A minibinder for chicken parathyroid hormone

A lone tryptophan marks the site on chicken (Gallus gallus) parathyroid hormone, a helical surface where leucines, valines and a tyrosine lie among charged residues. The binder is a 65-residue minibinder that lays two helices against this surface. All structures and outcomes here are model predictions, so experiments could show something different.

Target sequence: SVSEMQLMHNLGEHRHTVERQDWLQMKLQDVHSALEDARTQRPRNKEDIVLGEIRNRRLLPEHLRAAVQKKSIDLDKAYMNVLFKTKP

Starting binder: PSEIERSIMREIREYFRQIDRLEKLLEGTDSPDVQELIISVIETLYEFIPDLIAQLEYLKAMENQ

Folding the sequences together gives this model.
């Protein structure tokens, strides 16, 4: 029936939401652990620190950052369009 | 809006919030390993959001007949 189809769809969406949220929490923990490891291991090797900083600036190229920013702008526009462009 | 729509909106807002936070962390780190990890998380969140927006758009269209 329609009610059963809606219920099964809602359960599937809920499971996907839980999986995404669990993944995100795990990744946020990974990021914070990696930041702490980098901070505590910062004086590990002065030459590695200097070379890493130079490579870091070149390994994070502007086109990757620009692509991420463009995605953010495009998705924010799409979201605001869905929120505020409803049929009368 | 329905509870399903509110849940989707909450999830989208959370991902935008975490992306903003991650971008600030990205600017604050010099570690290439940490930068790669942060970028990969941001990219994955940007894969989640369009699917959620499409679901929300569908549900709102059903409400408007």
């Amino acid at each position: 029936s329609v009610s059963e189809m809606q219920l099964m769809h809602n359960l599937g969406e809920h499971r996907h939401t839980v999986e995404r949220q669990d993944w995100l929490q795990m990744k946020l923990q990974d990021v914070h652990s990696a930041l702490e490891d980098a901070r505590t291991q910062r004086p590990r090797n002065k030459e590695d620190i200097v070379l890493g900083e130079i490579r870091n600036r070149r390994l994070l190229p502007e086109h990757l950052r620009a692509a991420v920013q463009k995605k953010s702008i495009d998705l924010d526009k799409a979201y605001m369009n869905v929120l505020f462009k409803t049929k009368p | 809006p329905s509870e399903i729509e509110r849940s989707i909106m909450r999830e989208i807002r959370e991902y935008f919030r975490q992306i903003d936070r991650l971008e600030k962390l990205l600017e604050g780190t010099d570690s290439p390993d940490v930068q790669e990890l942060i970028i990969s998380v941001i990219e994955t969140l940007y894969e989640f959001i369009p699917d959620l927006i499409a679901q929300l758009e569908y549900l709102k269209a059903m409400e408007n007949q």

In the starting design, the binder's first helix touches target residues including R20, L24, L35 and Y79. Its second helix covers target W23 and V31 as well as the stretch from K71 to V82. Each variant is made from the best design so far and compared with it, and changes always refer to binder positions.

E23M, in the first helix, ranks slightly higher. The glutamate only grazes target V68, whereas methionine packs against it, and binder E27 gains a salt bridge to target R65. A nonpolar side chain probably suits the valine better than a carboxylate does. The change is kept.

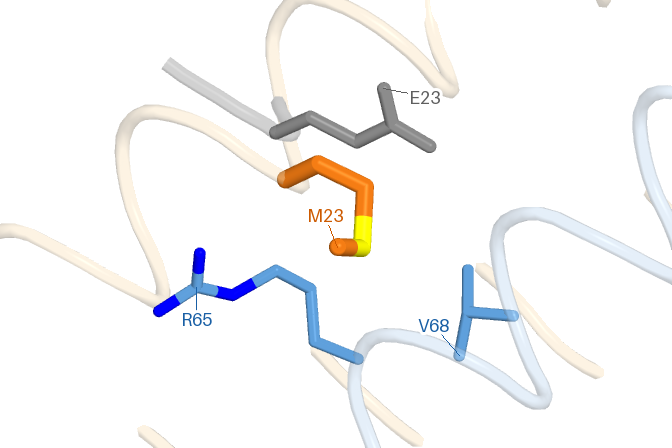
E23M beside target R65 and V68, with the old side chain in gray, the new one in orange and target residues in blue. In every panel, a dashed line is a polar contact in that particular model; some don't hold up in repeat predictions, and the text doesn't count them.

With R13E+V41T, the modelled interaction gets slightly stronger. In the first helix, arginine hardly reaches target Y79, but glutamate lies against it and forms a hydrogen bond. In the second, threonine keeps the valine's contact with target W23 and loses K27. The new bond is a plausible cause, though this pair alone cannot establish that. Both changes carry forward.

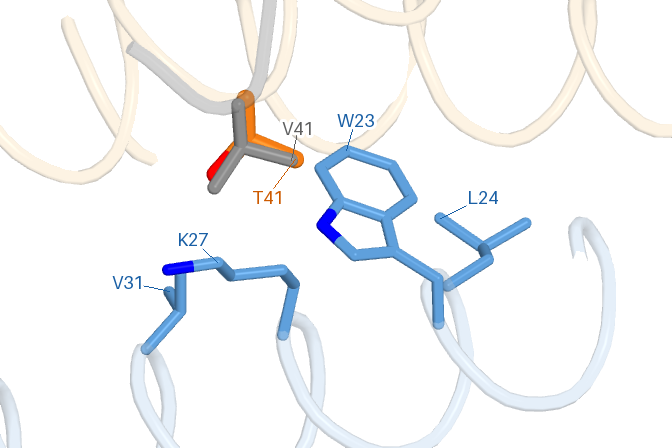
V41T with target W23, L24, K27 and V31.

T41V puts the valine back and ranks about the same. Contact with target K27 returns alongside W23, to no evident benefit. This suggests that the preceding small gain comes mainly from R13E. Threonine stays.

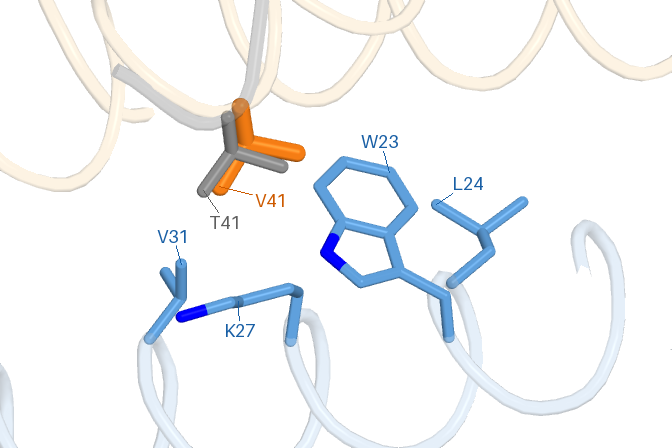
T41V with target W23, L24, K27 and V31.

K60V, near the end of the second helix, leaves the ranking essentially unchanged. The lysine rests on target V82, while valine meets K85 and T86 instead. One peripheral contact seems about as useful as another, and the change is not kept.

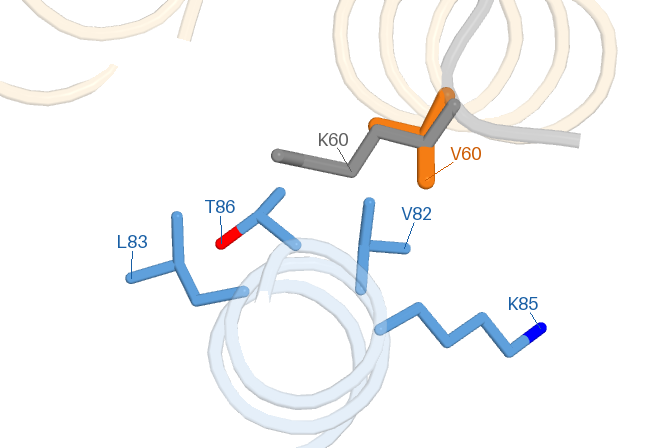
K60V near target V82, L83, K85 and T86.

P32W+L37H, early in the second helix, makes little difference. Proline has no consistent partner here, while tryptophan reaches target N56 and R57. Histidine retains the leucine's contact with target V31 but loses target D30. A gain and a loss may cancel, or neither may matter. Both changes are dropped.

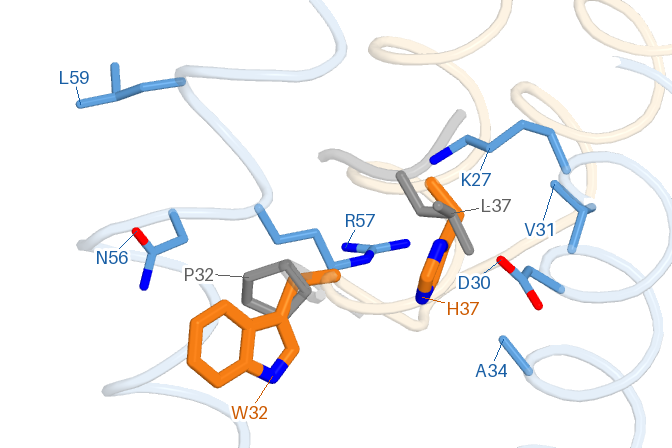
P32W+L37H with target D30, V31, N56 and R57.

After F16K, in the first helix, the modelled interaction is about as strong as before. Phenylalanine lies across target L75, D76 and Y79, and lysine trades that packing for a salt bridge with D76. The charge pair may make up for the missing ring. Phenylalanine is retained.

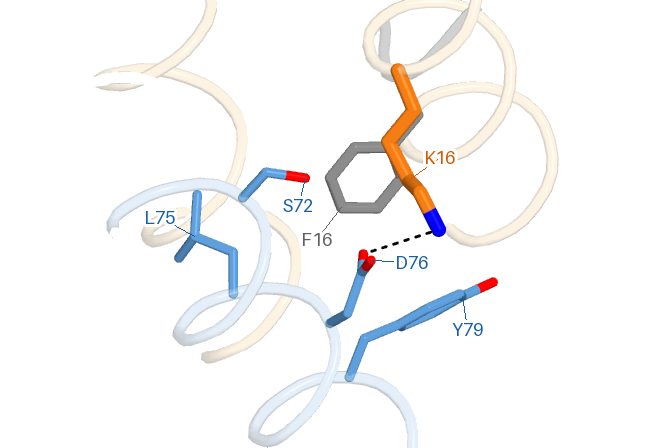
F16K facing target S72, L75, D76 and Y79.

Y15D+R21N ranks level with the best design so far. The short aspartate nearly loses the tyrosine's contact with target L24, while binder position 21 has no regular partner as either residue. The ring at this point on the first helix appears dispensable, but neither change is adopted.

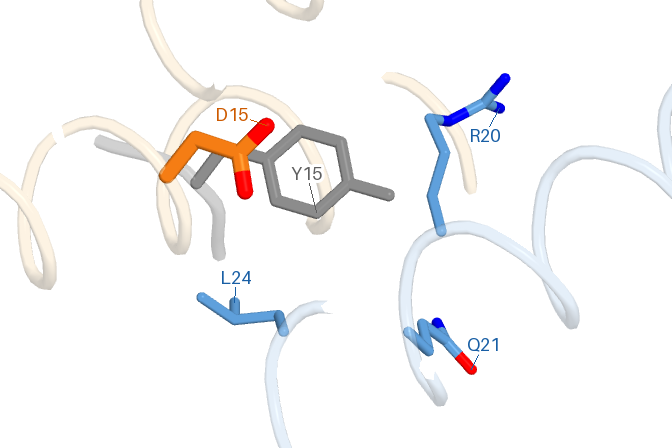
Y15D beside target R20, Q21 and L24.

For M9D+E57I, the modelled interaction gets weaker. Methionine in the first helix packs against target Y79 and L83, whereas aspartate offers only a hydrogen bond to Y79. In the second helix, isoleucine touches target V82 as the glutamate does. Replacing nonpolar packing with a charge at position 9 is the likelier cause, although the changes are not tested separately. Both are discarded.

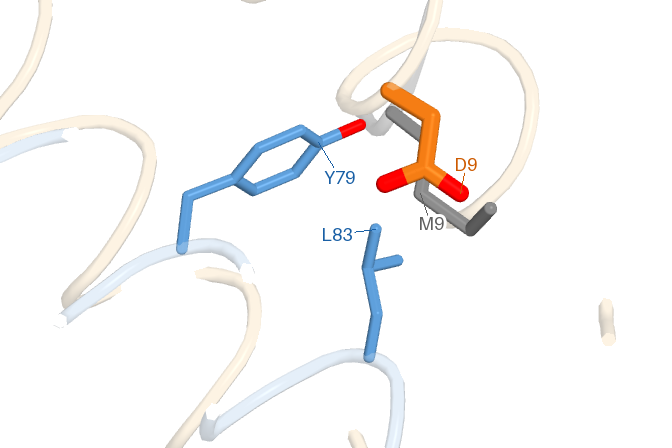
M9D next to target Y79 and L83.

I53L+L59N, both in the second helix, ranks about the same. Leucine covers target A78 and Y79 just as isoleucine does, as might be expected from their similar size and chemistry. Position 59 merely shifts from brushing target Q6 to brushing target E13. The pair is set aside.

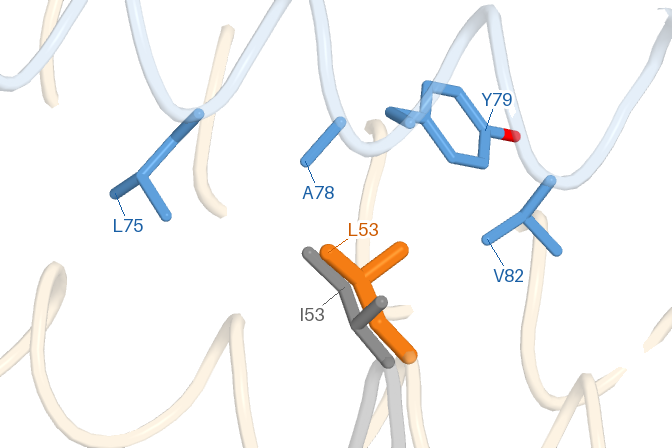
I53L with target L75, A78, Y79 and V82.

I53Y ranks lower. Where isoleucine sits on target A78 and Y79, tyrosine contacts D74, L75 and A78 and hydrogen bonds to the backbone of D74 and L75. The binder shifts on the target, separating binder M9 from target L83 and binder I12 from target Y79. Since leucine is tolerated, the larger, polar-tipped ring probably fails to fit the original arrangement. Isoleucine stays.

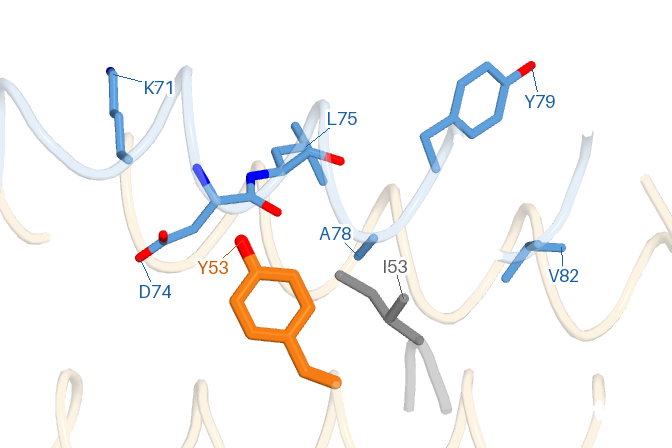
I53Y among target D74, L75, A78 and Y79.

Y46Q, midway along the second helix, ranks higher. Glutamine preserves the tyrosine's hydrogen bond to the backbone of target V68 and its packing with V68, K71 and L75, but gives up the contacts with target S72. Binder M23 also reaches target Q69, and binder P32 meets target R57. The contacts do not clearly explain the gain, though a slimmer, flexible donor may fit more easily against this helix. The change is kept.

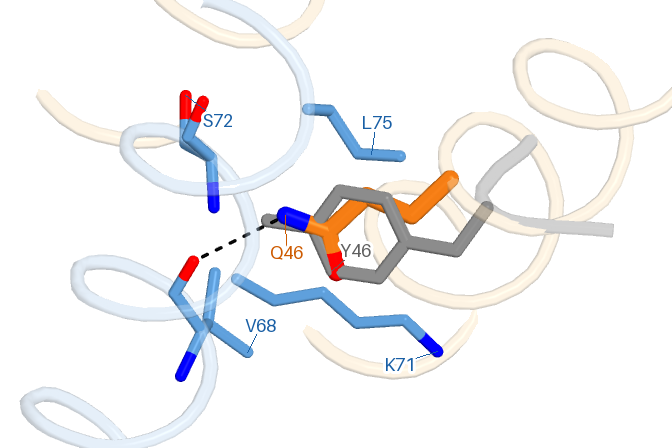
Y46Q against target V68, K71, S72 and L75.

T41V, tried in this new background, has no appreciable effect on the ranking. Threonine now only skims target W23, K27 and V31, while valine sits more closely against W23 and K27. The closer fit apparently adds little, and threonine remains.

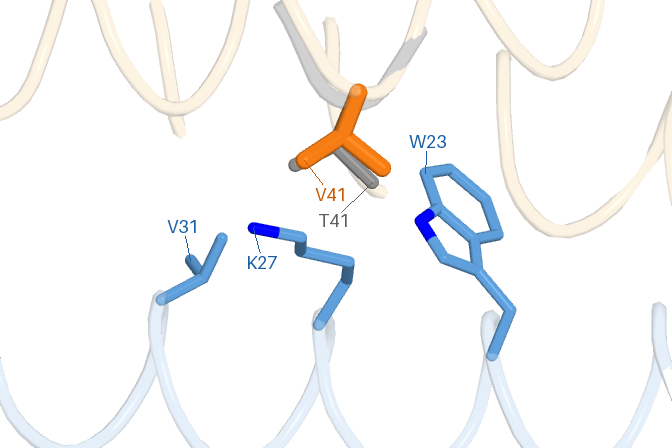
T41V beside target W23, K27 and V31.

E63A, near the binder's C terminus, leaves the modelled interaction much as it is. Neither glutamate nor alanine makes lasting contact with the target, which fits a position outside the interface. The change is not carried forward.

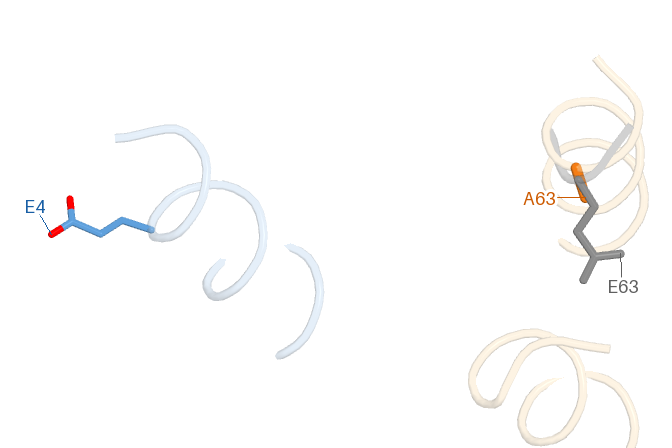
E63A shown with target E4.

M23I ranks on a par with the best design so far. Methionine spans target V68 and Q69, while the shorter, branched isoleucine keeps only Q69. Binder E27 gains a hydrogen bond to that same glutamine, which may compensate. Methionine is retained.

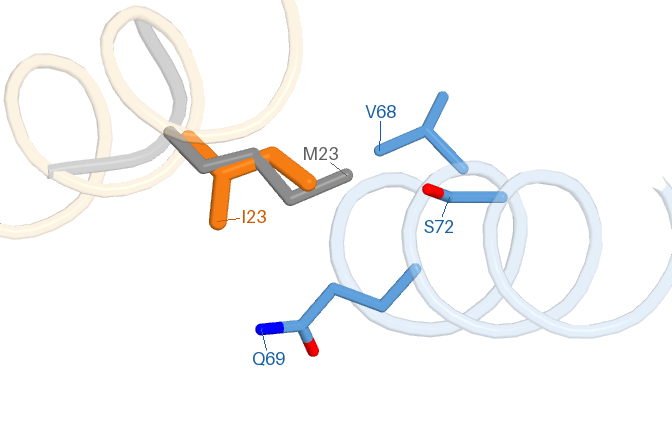
M23I near target V68, Q69 and S72.

With I4M+L26F, at opposite ends of the first helix, the ranking holds steady. Methionine reaches target N10 and E13, where isoleucine has no stable contact. Phenylalanine adds target P61 to the leucine's contact with R65. Extra packing at these margins seems to bring little, and neither change is kept.

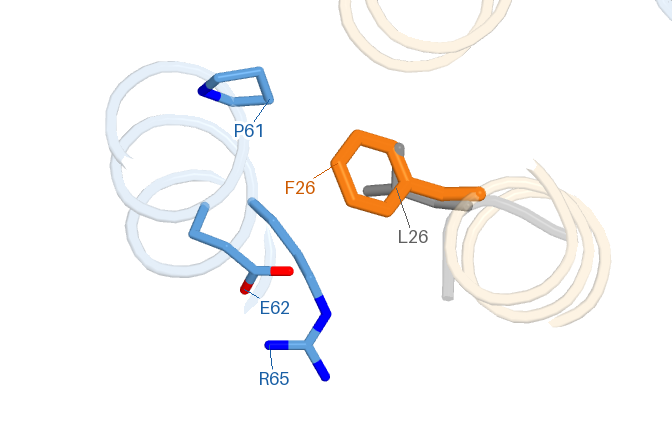
L26F with target P61, E62 and R65.

T41D+Y58V makes the modelled interaction weaker. Aspartate lies against target K27 without forming a salt bridge, where threonine lightly touches W23, K27 and V31. Binder L37 also loses contact with target D30. Position 58 has no regular partner before or after, so suspicion falls on placing a charge in a largely nonpolar spot that accepts valine and threonine. Y58V could still contribute, and both are discarded.

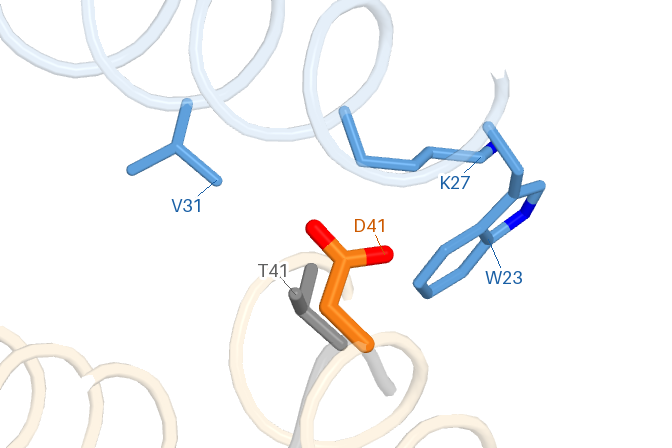
T41D beside target W23, K27 and V31.

T29A, in the loop between the binder's helices, ranks about the same. Threonine grazes target L35 and R65, and alanine grazes only L35, so there is probably little to lose. The loop stays as it is.

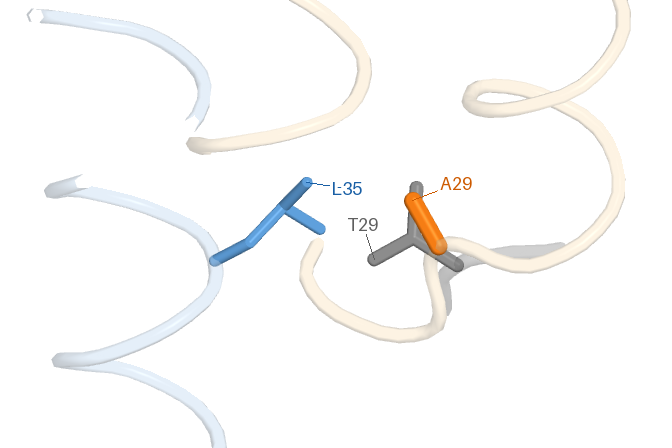
T29A near target L35.

Q55E, in the second helix, produces no clear change in the modelled interaction. Glutamine hydrogen bonds to target E13. Glutamate bonds to target H9 instead and brings its negative charge close to that of target E13. The new bond may offset the repulsion. Glutamine is retained.

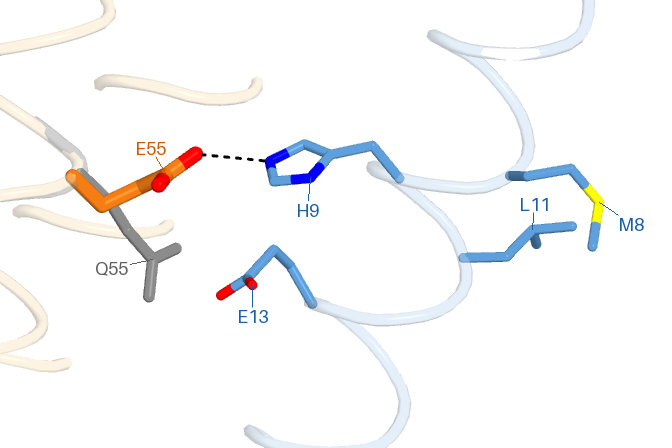
Q55E with target M8, H9, L11 and E13.

K60E leaves the ranking about where it is. Lysine lies along target V82 and T86, while glutamate scarcely reaches V82. Together with K60V, this suggests that the position depends little on charge or shape. The change is not adopted.

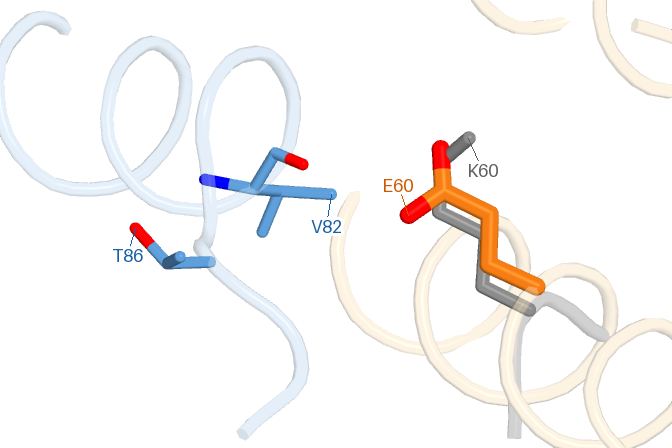
K60E beside target V82 and T86.

The best design overall is R13E+E23M+V41T+Y46Q. It ranks far higher than the starting design, and its interface is predicted with confidence.

Final binder: PSEIERSIMREIEEYFRQIDRLMKLLEGTDSPDVQELIISTIETLQEFIPDLIAQLEYLKAMENQ

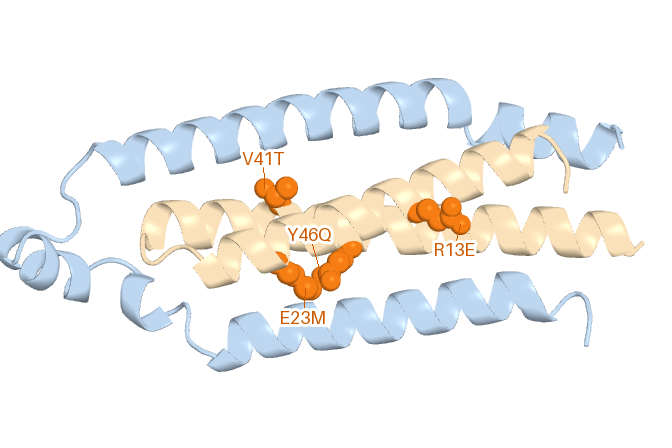
The final complex, with the target in pale blue, the binder in pale orange and the side chains changed by R13E+E23M+V41T+Y46Q as orange spheres.

For this target, the predictions favor a largely nonpolar binder face with a few well-placed polar groups. Binder M9, I12, F16, I49, P50, I53 and L56 cover the target helix from L75 to L83. Binder T44, L45 and F48 surround target W23, while binder L22, V34, L37 and I38 cover the region from target V31 to L35. Many of these are never varied, so their role is inferred from the structure. The favored choices around them are a glutamine at 46 that bonds to the backbone of target V68, a nonpolar methionine or isoleucine at 23, and probably a glutamate at 13 that bonds to target Y79.

The predictions also favor a medium aliphatic side chain at binder position 53, where tyrosine displaces the binder. Less certainly, since the evidence comes from paired changes, they favor a nonpolar residue at 9 and a small neutral one at 41, with aspartate best avoided at both. Binder positions 29, 55, 60 and 63 tolerate the changes tried, and added contacts at the margins do not by themselves strengthen predicted binding.